Side-chain swaps in an antibody Fv designed against a tetratricopeptide repeat protein

The target is a tetratricopeptide repeat protein from the PVC group, possibly a single domain of it: MTPAELKQSALKDARPPAGLGEAALALWYLKKGDWDKSHAIAQDLHDAHGAWIHGLLHLIEGDLSNARYWFAEAGRPPVKPAQAEALWDEIATVVLA

The starting Fv, with heavy (HC) and light (LC) chains each numbered sequentially, is: VH: EVQLLESGPGLVKPSQTLSLTCTVSGGSVSDDDYRWSWIRQHPGKGLEWIGYILGGDSTYYNPSLKSRVAMSVDTSKNQFSLTLSSVTAADTAVYYCARAHRRYPGRYIWGQGTLVTVSS VL: DIQMTQSPSSLSASVGDRVTIACRASQSVMGFLNWYQQKPGKAPKLLIYAASKLESGVPSRFSGSGSGTDFTLTISSVRPEDFATYFCQQGFIFPLTFGQGTKVDIK

Here is the predicted structure of the unmutated complex.
């Protein structure tokens, strides 16, 4: 599955594709606009991908201090709110590689 | 359950300051999980987002209005307020207070709205 | 600022018709897109949030779809009480912005 296919699924599908890994699933729900489901999945991941998505979630909600904390936990640079869409793409590329 | 009610003068003279207050019931204005927001609707035009305030007094204003807008929270009265300085006829609108959870920006619970007319 | 453009600006429909309203964002808002109904003299009423989630108490004939830049509100079988103006609104990047509205007249 490519990042473009994941985006297209979020655009058109009511349910996520079967067989997505948990990080990809969190990204799917986030692209769908379901912050709560995305956060629940990312919170349970306990790895660098989970932390990175967690940071993106707090960036989107405007909790910038918490976003910076989670980006640091992921070993990733801080990101401004205006770059949230580009960050989604970047994370999806890494997670789906 | 959560209800919002706007209050303030319905008529304001040009160059004066418009002041509105939103009284919150069924919830707490100090709850930082919510953005306590103002939105206005011009006659015959669409909706314009003005800004929000958090319970801790952090604000964000529409850049188009930023130089004239201020917001505040009064936790003792469970209210949040809007001032808009140097008003002109272009500021005539129905003003709504509204609340949205930070996780779903724009998923508002709205007040009933109050018409403010700027006229001599 | 993200510009929200609705089409059509107005339409007329008969009871029972399927009505579709399009909303386009000038840049991606992911799925953070809301739909509102507004009747004269009333505050906007939220119908759909997160592009496709039905707000509590909203009839199931309303549905939303899309993510990114292209979104659709559908009324599967229009009722007389659906005469109103409909707005899309992005909830992704501040300042939040609204479409110009689509007026639905019932024949």
């Amino acid at each position: 599955m490519t990042p473009a296919e994941l985006k297209q699924s979020a655009l058109k599908d009511a349910r996520p594709p079967a067989g997505l890994g948990e990080a990809a699933l969190a990204l799917w729900y986030l692209k769908k606009g379901d912050w709560d489901k995305s956060h629940a999945i990312a919170q349970d991941l306990h790895d660098a991908h989970g932390a990175w998505i967690h940071g993106l979630l707090h960036l989107i909600e405007g909790d910038l201090s918490n976003a910076r904390y989670w980006f640091a936990e992921a070993g990733r640079p801080p990101v401004k709110p205006a770059q949230a869409e580009a960050l989604w793409d970047e994370i999806a590329t890494v997670v789906l590689a | 359950e959560v209800q919002l009610l706007e209050s303030g003068p319905g008529l304001v003279k040009p160059s004066q300051t418009l002041s509105l207050t939103c009284t919150v019931s069924g919830g707490s204005v100090s709850d930082d999980d919510y953005r306590w927001s103002w939105i206005r609707q011009h006659p015959g035009k669409g909706l314009e987002w003005i800004g929000y305030i958090l319970g801790g007094d952090s604000t964000y204003y529409n850049p188009s209005l930023k130089s004239r807008v201020a917001m505040s929270v009064d936790t003792s009265k469970n209210q949040f307020s809007l001032t808009l300085s140097s008003v002109t006829a272009a500021d005539t609108a129905v003003y709504y207070c509204a609340r949205a959870h930070r996780r779903y920006p724009g998923r508002y619970i709205w007040g009933q709205g109050t018409l403010v007319t700027v006229s001599s | 600022d993200i510009q929200m453009t609705q089409s059509p600006s107005s339409l007329s429909a008969s009871v029972g018709d399927r009505v579709t309203i399009a909303c386009r964002a000038s840049q991606s808002v992911m799925g953070f897109l809301n739909w509102y109904q507004q009747k004269p003299g009333k505050a906007p009423k939220l119908l759909i949030y997160a592009a496709s989630k039905l707000e509590s108490g909203v009839p199931s004939r309303f549905s939303g779809s899309g993510s990114g830049t292209d979104f659709t509100l559908t009324i599967s079988s229009v009722r007389p009480e659906d005469f109103a103006t409909y707005f899309c609104q992005q909830g992704f990047i501040f300042p939040l912005t609204f479409g110009q509205g689509t007026k639905v007249d019932i024949k």

All structures and outcomes are computed rather than measured, with each effect judged by comparing predicted interfaces.

Trial 1 applies HC R103H + LC M30W + LC F32Y to the starting design. Predicted binding is far stronger, and this becomes the running best. LC W30 keeps the methionine's contacts with target K31, I60, E85 and W88, adds L30 and A84, and hydrogen-bonds to E85. LC Y32 adds a hydrogen bond to the target L30 backbone. HC H103 stays against target W35 but gives up salt bridges to D36 and E61, while HC R102 now pairs with target E61 and D63. No single swap can take the credit here.

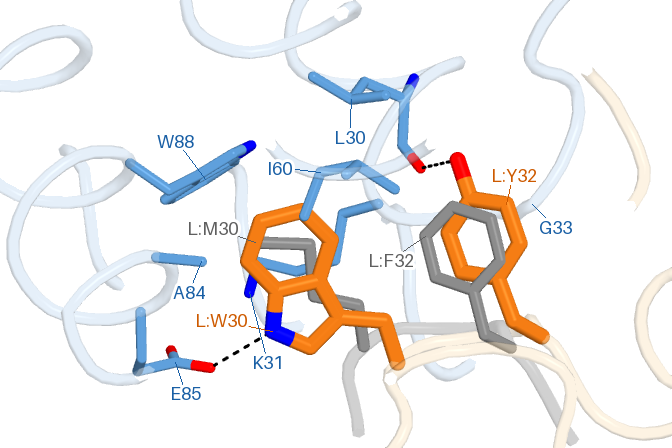
LC M30W + LC F32Y near target L30, I60, E85 and W88, with old side chains gray, new ones orange and target residues blue. Throughout, dashed lines are the polar contacts of just the one model drawn; the discussion ignores those that don't recur across predictions.

Trial 2, HC R35H + HC R102K + LC W30S, weakens the modelled interaction. HC H35 retains the hydrogen bond to the target E61 backbone, and HC K102 retains both salt bridges. LC S30, however, reaches only target K31, and LC K53 loses its salt bridge to target D34. The lost tryptophan packing is a likely cause, though it is not isolated.

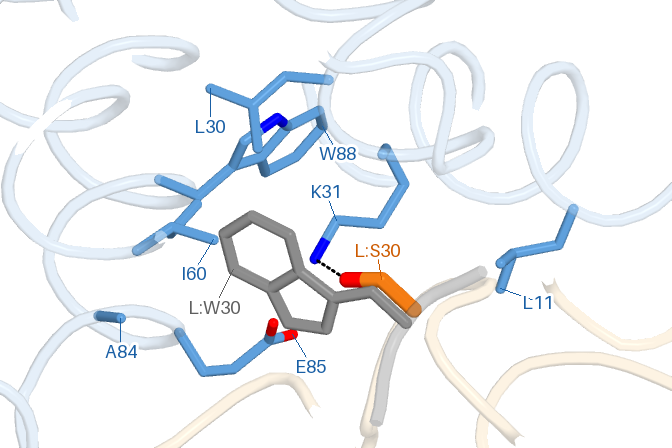
LC W30S near target L30, K31, I60 and W88.

In trial 3, HC P105K is expected to help and is carried forward. Proline only grazes target E61, whereas lysine lies against it and hydrogen-bonds to the target I60 backbone. A long, positive donor plausibly suits this acidic helix end, even though HC R102 loses its salt bridge to target E61.

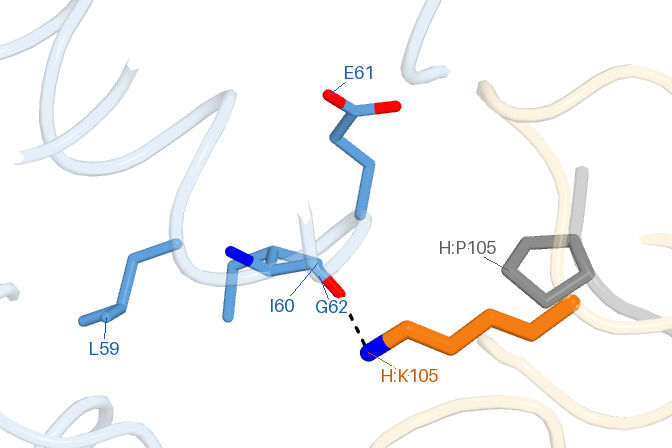
HC P105K beside target I60, E61 and G62.

Trial 4 makes HC R35G, and predicted binding is stronger, so the swap joins the running best. Glycine gives up the hydrogen bond to the target E61 backbone and makes no lasting contact. Elsewhere, HC R102 regains its bridge to target E61, HC Y60 hydrogen-bonds to the target G62 backbone, and HC H103 to target D36. Removing the bulky arginine may let these residues settle.

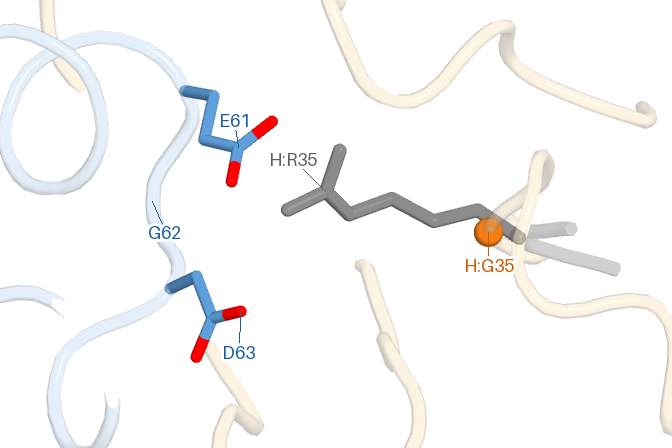
HC R35G near target E61, G62 and D63.

With LC W30Y in trial 5, the modelled interaction gets much weaker. Tyrosine touches only target K7 and K31, leaving the hydrophobic patch of L30, I60, A84 and W88 and losing the bond to E85. The backbone hydrogen bond between LC G31 and target K31 also goes. An aromatic ring alone is apparently not enough here.

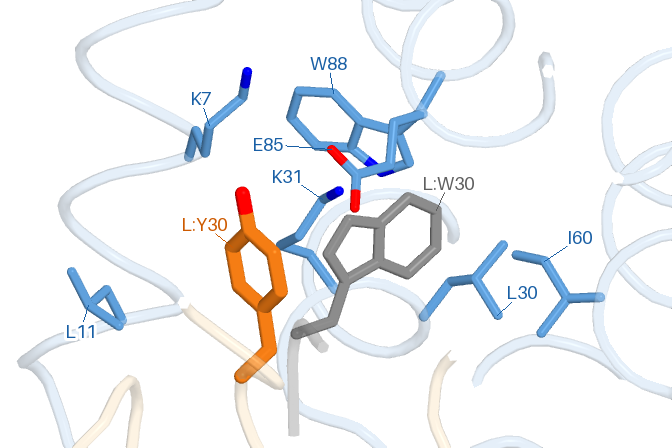
LC W30Y with target K7, K31, I60 and W88.

Trial 6 tests HC Y104M, which is expected to hurt. Tyrosine rests on target W35 and D36 and hydrogen-bonds to both backbones and to the D36 side chain. Methionine, lacking both ring and hydroxyl, merely brushes target G33 and W35.

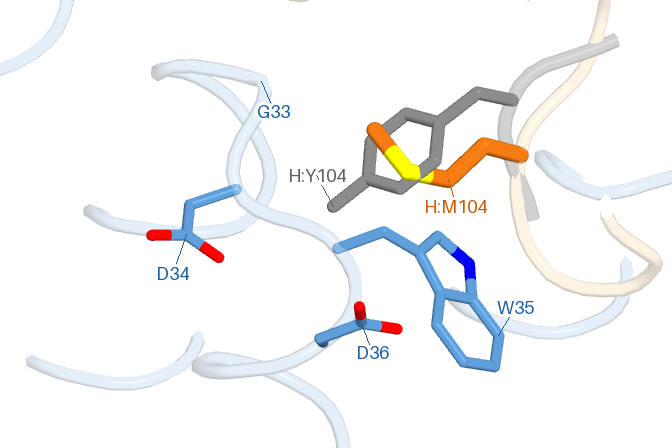
HC Y104M beside target G33, W35 and D36.

Trial 7 combines HC H103R + LC W30F + LC Y32F, and predicted binding is far weaker. Packing largely survives, with LC F30 touching the same six target residues as tryptophan. Each swap removes a hydrogen bond, however: to target D36, E85 and the L30 backbone, respectively. These bonds, or the larger indole surface, may matter more than the few contacts gained elsewhere.

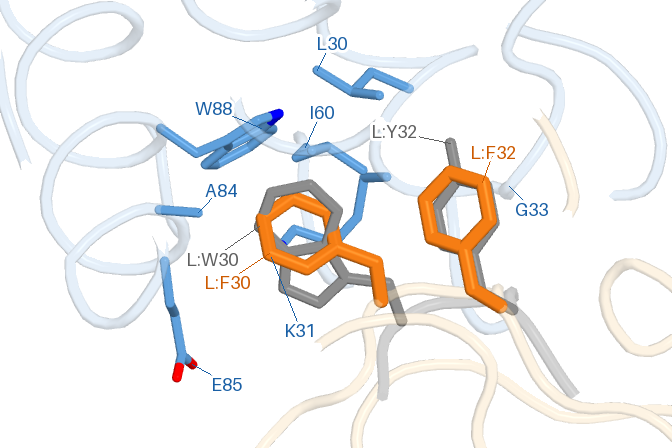
LC W30F + LC Y32F near target L30, I60, E85 and W88.

In trial 8, HC Y104T makes the modelled interaction weaker. Threonine only skims target G33 and W35. It has a hydroxyl, but is probably too short to place it where tyrosine bonds to target W35 and D36.

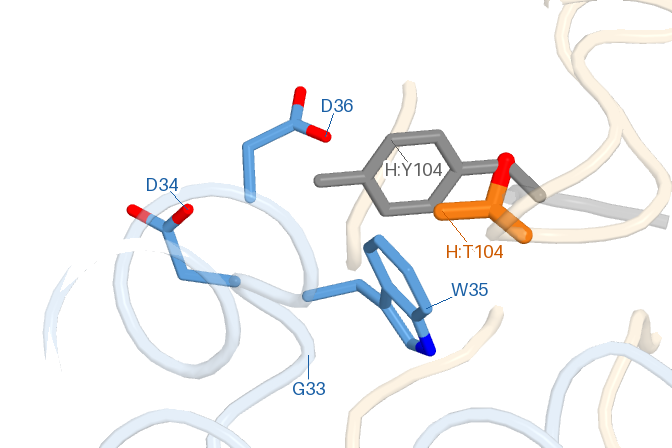
HC Y104T near target G33, W35 and D36.

Trial 9, LC Y32W, is expected to hurt. Tryptophan keeps the hydrogen bond to the target L30 backbone and the contacts with L30, G33 and I60, and adds W35. HC H103 moves its hydrogen bond from target D36 to E61. These contacts do not clearly explain the loss.

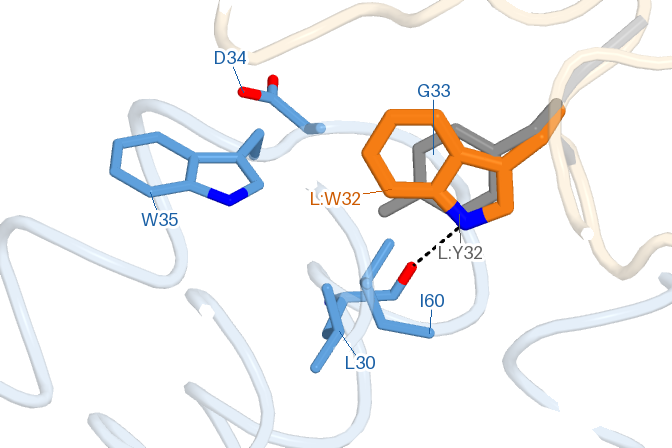
LC Y32W with target L30, G33, W35 and I60.

Trial 10 introduces HC S58T, and predicted binding is essentially unchanged, so the running best keeps serine. Serine lies just within reach of target G62, D63 and L64, and threonine makes no consistent contact, which suggests a peripheral position.

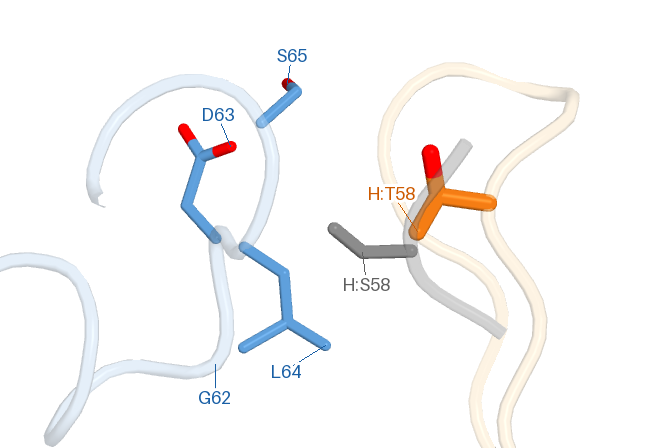
HC S58T near target G62, D63 and L64.

With LC G31T in trial 11, predicted binding is much weaker. Threonine hydrogen-bonds to the backbones of target K31, K32 and G33 and leans on K32. Yet glycine's main-chain pairing with target K31 is gone, and LC W30 loses touch with target A84. A side chain here may disturb the loop's close fit, outweighing the new bonds.

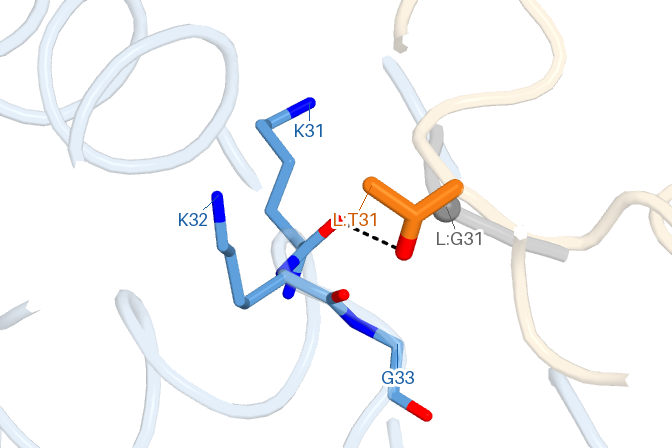
LC G31T beside target K31, K32 and G33.

Trial 12 applies HC Y52L + HC Y104W + LC Y32L, and the modelled interaction gets far weaker. The binder shifts on the target. HC W104 only grazes target E61, LC L32 keeps only target I60, and HC R102 loses both salt bridges. HC position 52 has no stable contact before or after, so the other two swaps are likelier causes.

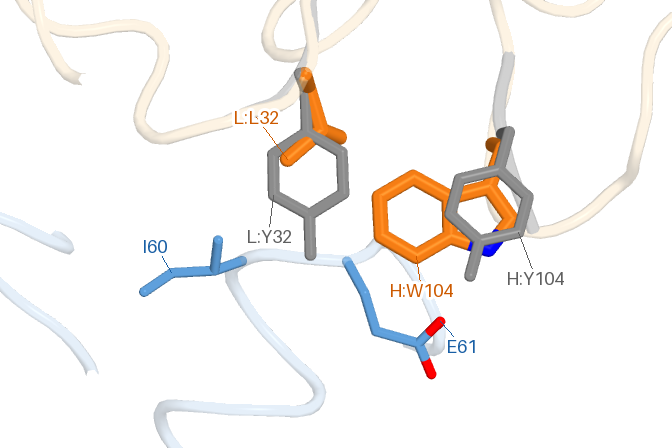
LC Y32L + HC Y104W near target I60 and E61, with the old binder superposed on the new pose.

In trial 13, HC L54E + HC Y60F + HC R102N is expected to hurt greatly. HC E54 places a negative charge beside target D63, and HC N102 forfeits the salt bridges to target E61 and D63. HC F60, without a hydroxyl, loses the bond to the target G62 backbone and most of its packing. Together the swaps probably match this acidic stretch poorly.

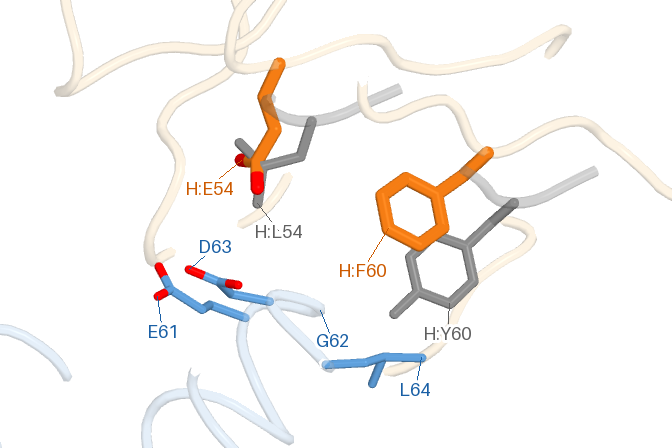
HC Y60F + HC L54E near target E61, G62, D63 and L64.

Trial 14 tests HC L54R + HC Y60I + LC Y32F. Predicted binding stays about level, and the running best stands. HC R54 gains a salt bridge to target D63, while HC I60 loses contact with target G62 and L64, and LC F32 loses the bond to the target L30 backbone. The favorable charge may offset these losses.

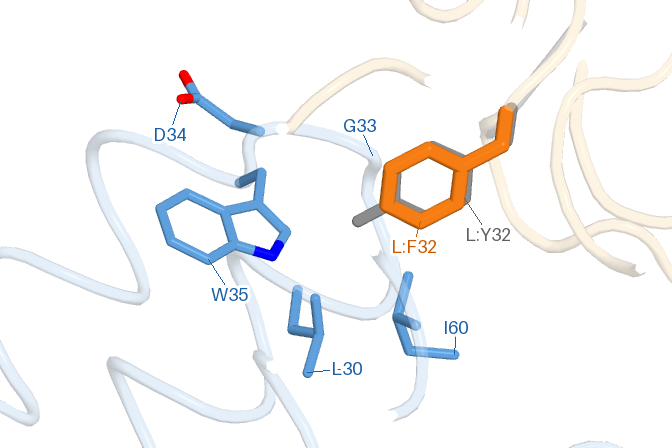
LC Y32F beside target L30, G33 and I60.

Trial 15 makes HC Y104S, and the modelled interaction gets weaker. Serine holds no steady contact with the target. As with methionine and threonine, the likely cost is the tyrosine's packing and hydrogen bonding at target W35 and D36.

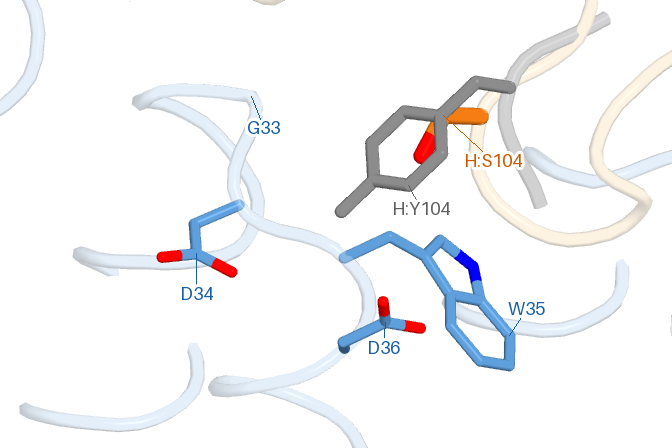
HC Y104S with target G33, W35 and D36.

For trial 16, HC Y104Q + LC Y32I + LC F92L, predicted binding is far weaker. The swaps remove rings that lie against target W35 and D36, against L30, G33 and I60, and against I60, respectively. The variant cannot be placed reliably on the target, so its new contacts are unknown.

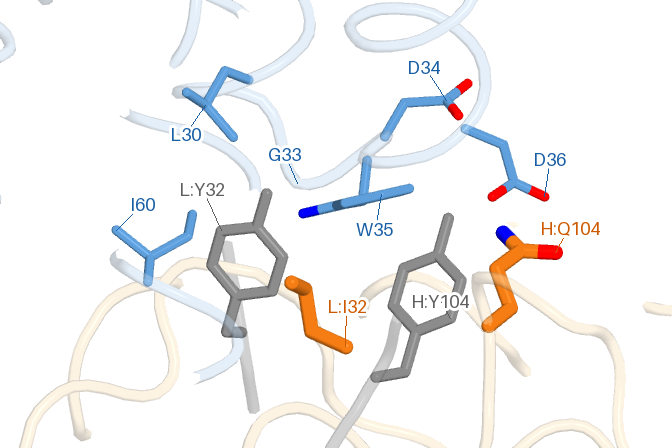
LC Y32I + HC Y104Q with target L30, W35, D36 and I60.

In trial 17, HC R102S is expected to hurt. Serine touches and hydrogen-bonds to target E61, but the salt bridges to E61 and D63 are lost. A short, neutral donor seems a poor substitute for a positive charge that reaches both carboxylates.

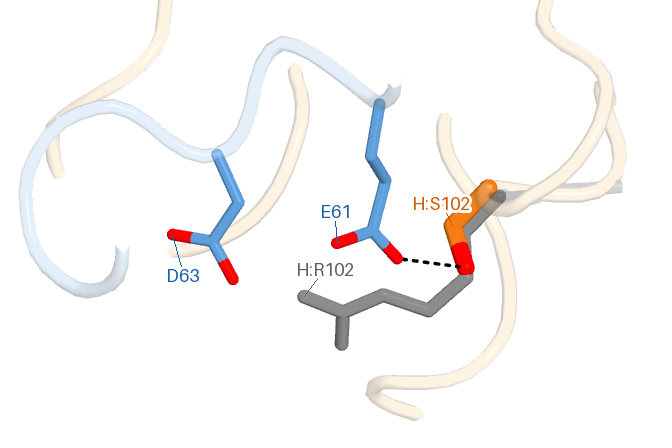
HC R102S near target E61 and D63.

Trial 18, LC W30R, leaves the modelled interaction much weaker. No trustworthy binding arrangement emerges. Arginine could in principle pair with target E85, but presumably cannot replace the indole against target L30, I60, A84 and W88.

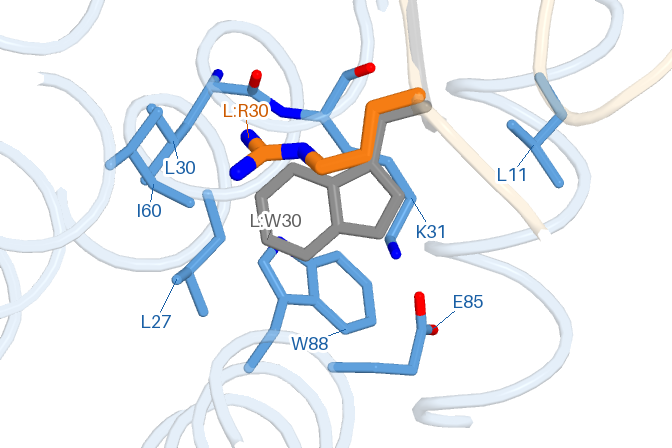
LC W30R near target L30, I60, E85 and W88, with the variant superposed on the earlier design's pose.

The best design overall is the one from trial 4, with predicted binding far stronger than at the start. It carries HC R35G + HC R103H + HC P105K + LC M30W + LC F32Y: VH: EVQLLESGPGLVKPSQTLSLTCTVSGGSVSDDDYGWSWIRQHPGKGLEWIGYILGGDSTYYNPSLKSRVAMSVDTSKNQFSLTLSSVTAADTAVYYCARAHRHYKGRYIWGQGTLVTVSS VL: DIQMTQSPSSLSASVGDRVTIACRASQSVWGYLNWYQQKPGKAPKLLIYAASKLESGVPSRFSGSGSGTDFTLTISSVRPEDFATYFCQQGFIFPLTFGQGTKVDIK

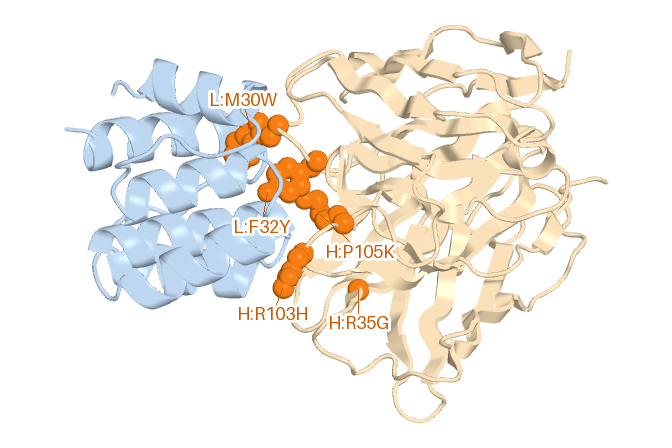
The final complex, with the target pale blue, the binder pale orange and side chains that differ from the start as orange spheres.

On the light chain, the predictions favor tryptophan at LC 30, covering the hydrophobic patch of target L30, I60, A84 and W88 while hydrogen-bonding to E85. Beside it they favor glycine at LC 31, paired with the target K31 backbone, and tyrosine at LC 32, although phenylalanine there is tolerated in one combination.

On the heavy chain, they favor tyrosine at HC 104 against target W35 and D36, and long, positive side chains at HC 102 and HC 105 by the acidic stretch around target E61 and D63. Positive charge is not favored everywhere, since glycine outperforms arginine at HC 35. HC Y60 and HC H103 add hydrogen bonds, but neither position is tested alone.

The predictions disfavor tyrosine or arginine at LC 30, threonine at LC 31, tryptophan at LC 32, non-aromatic side chains at HC 104 and loss of the charge at HC 102. An acidic side chain facing target D63 is probably also best avoided, as is replacing several interface aromatics at once.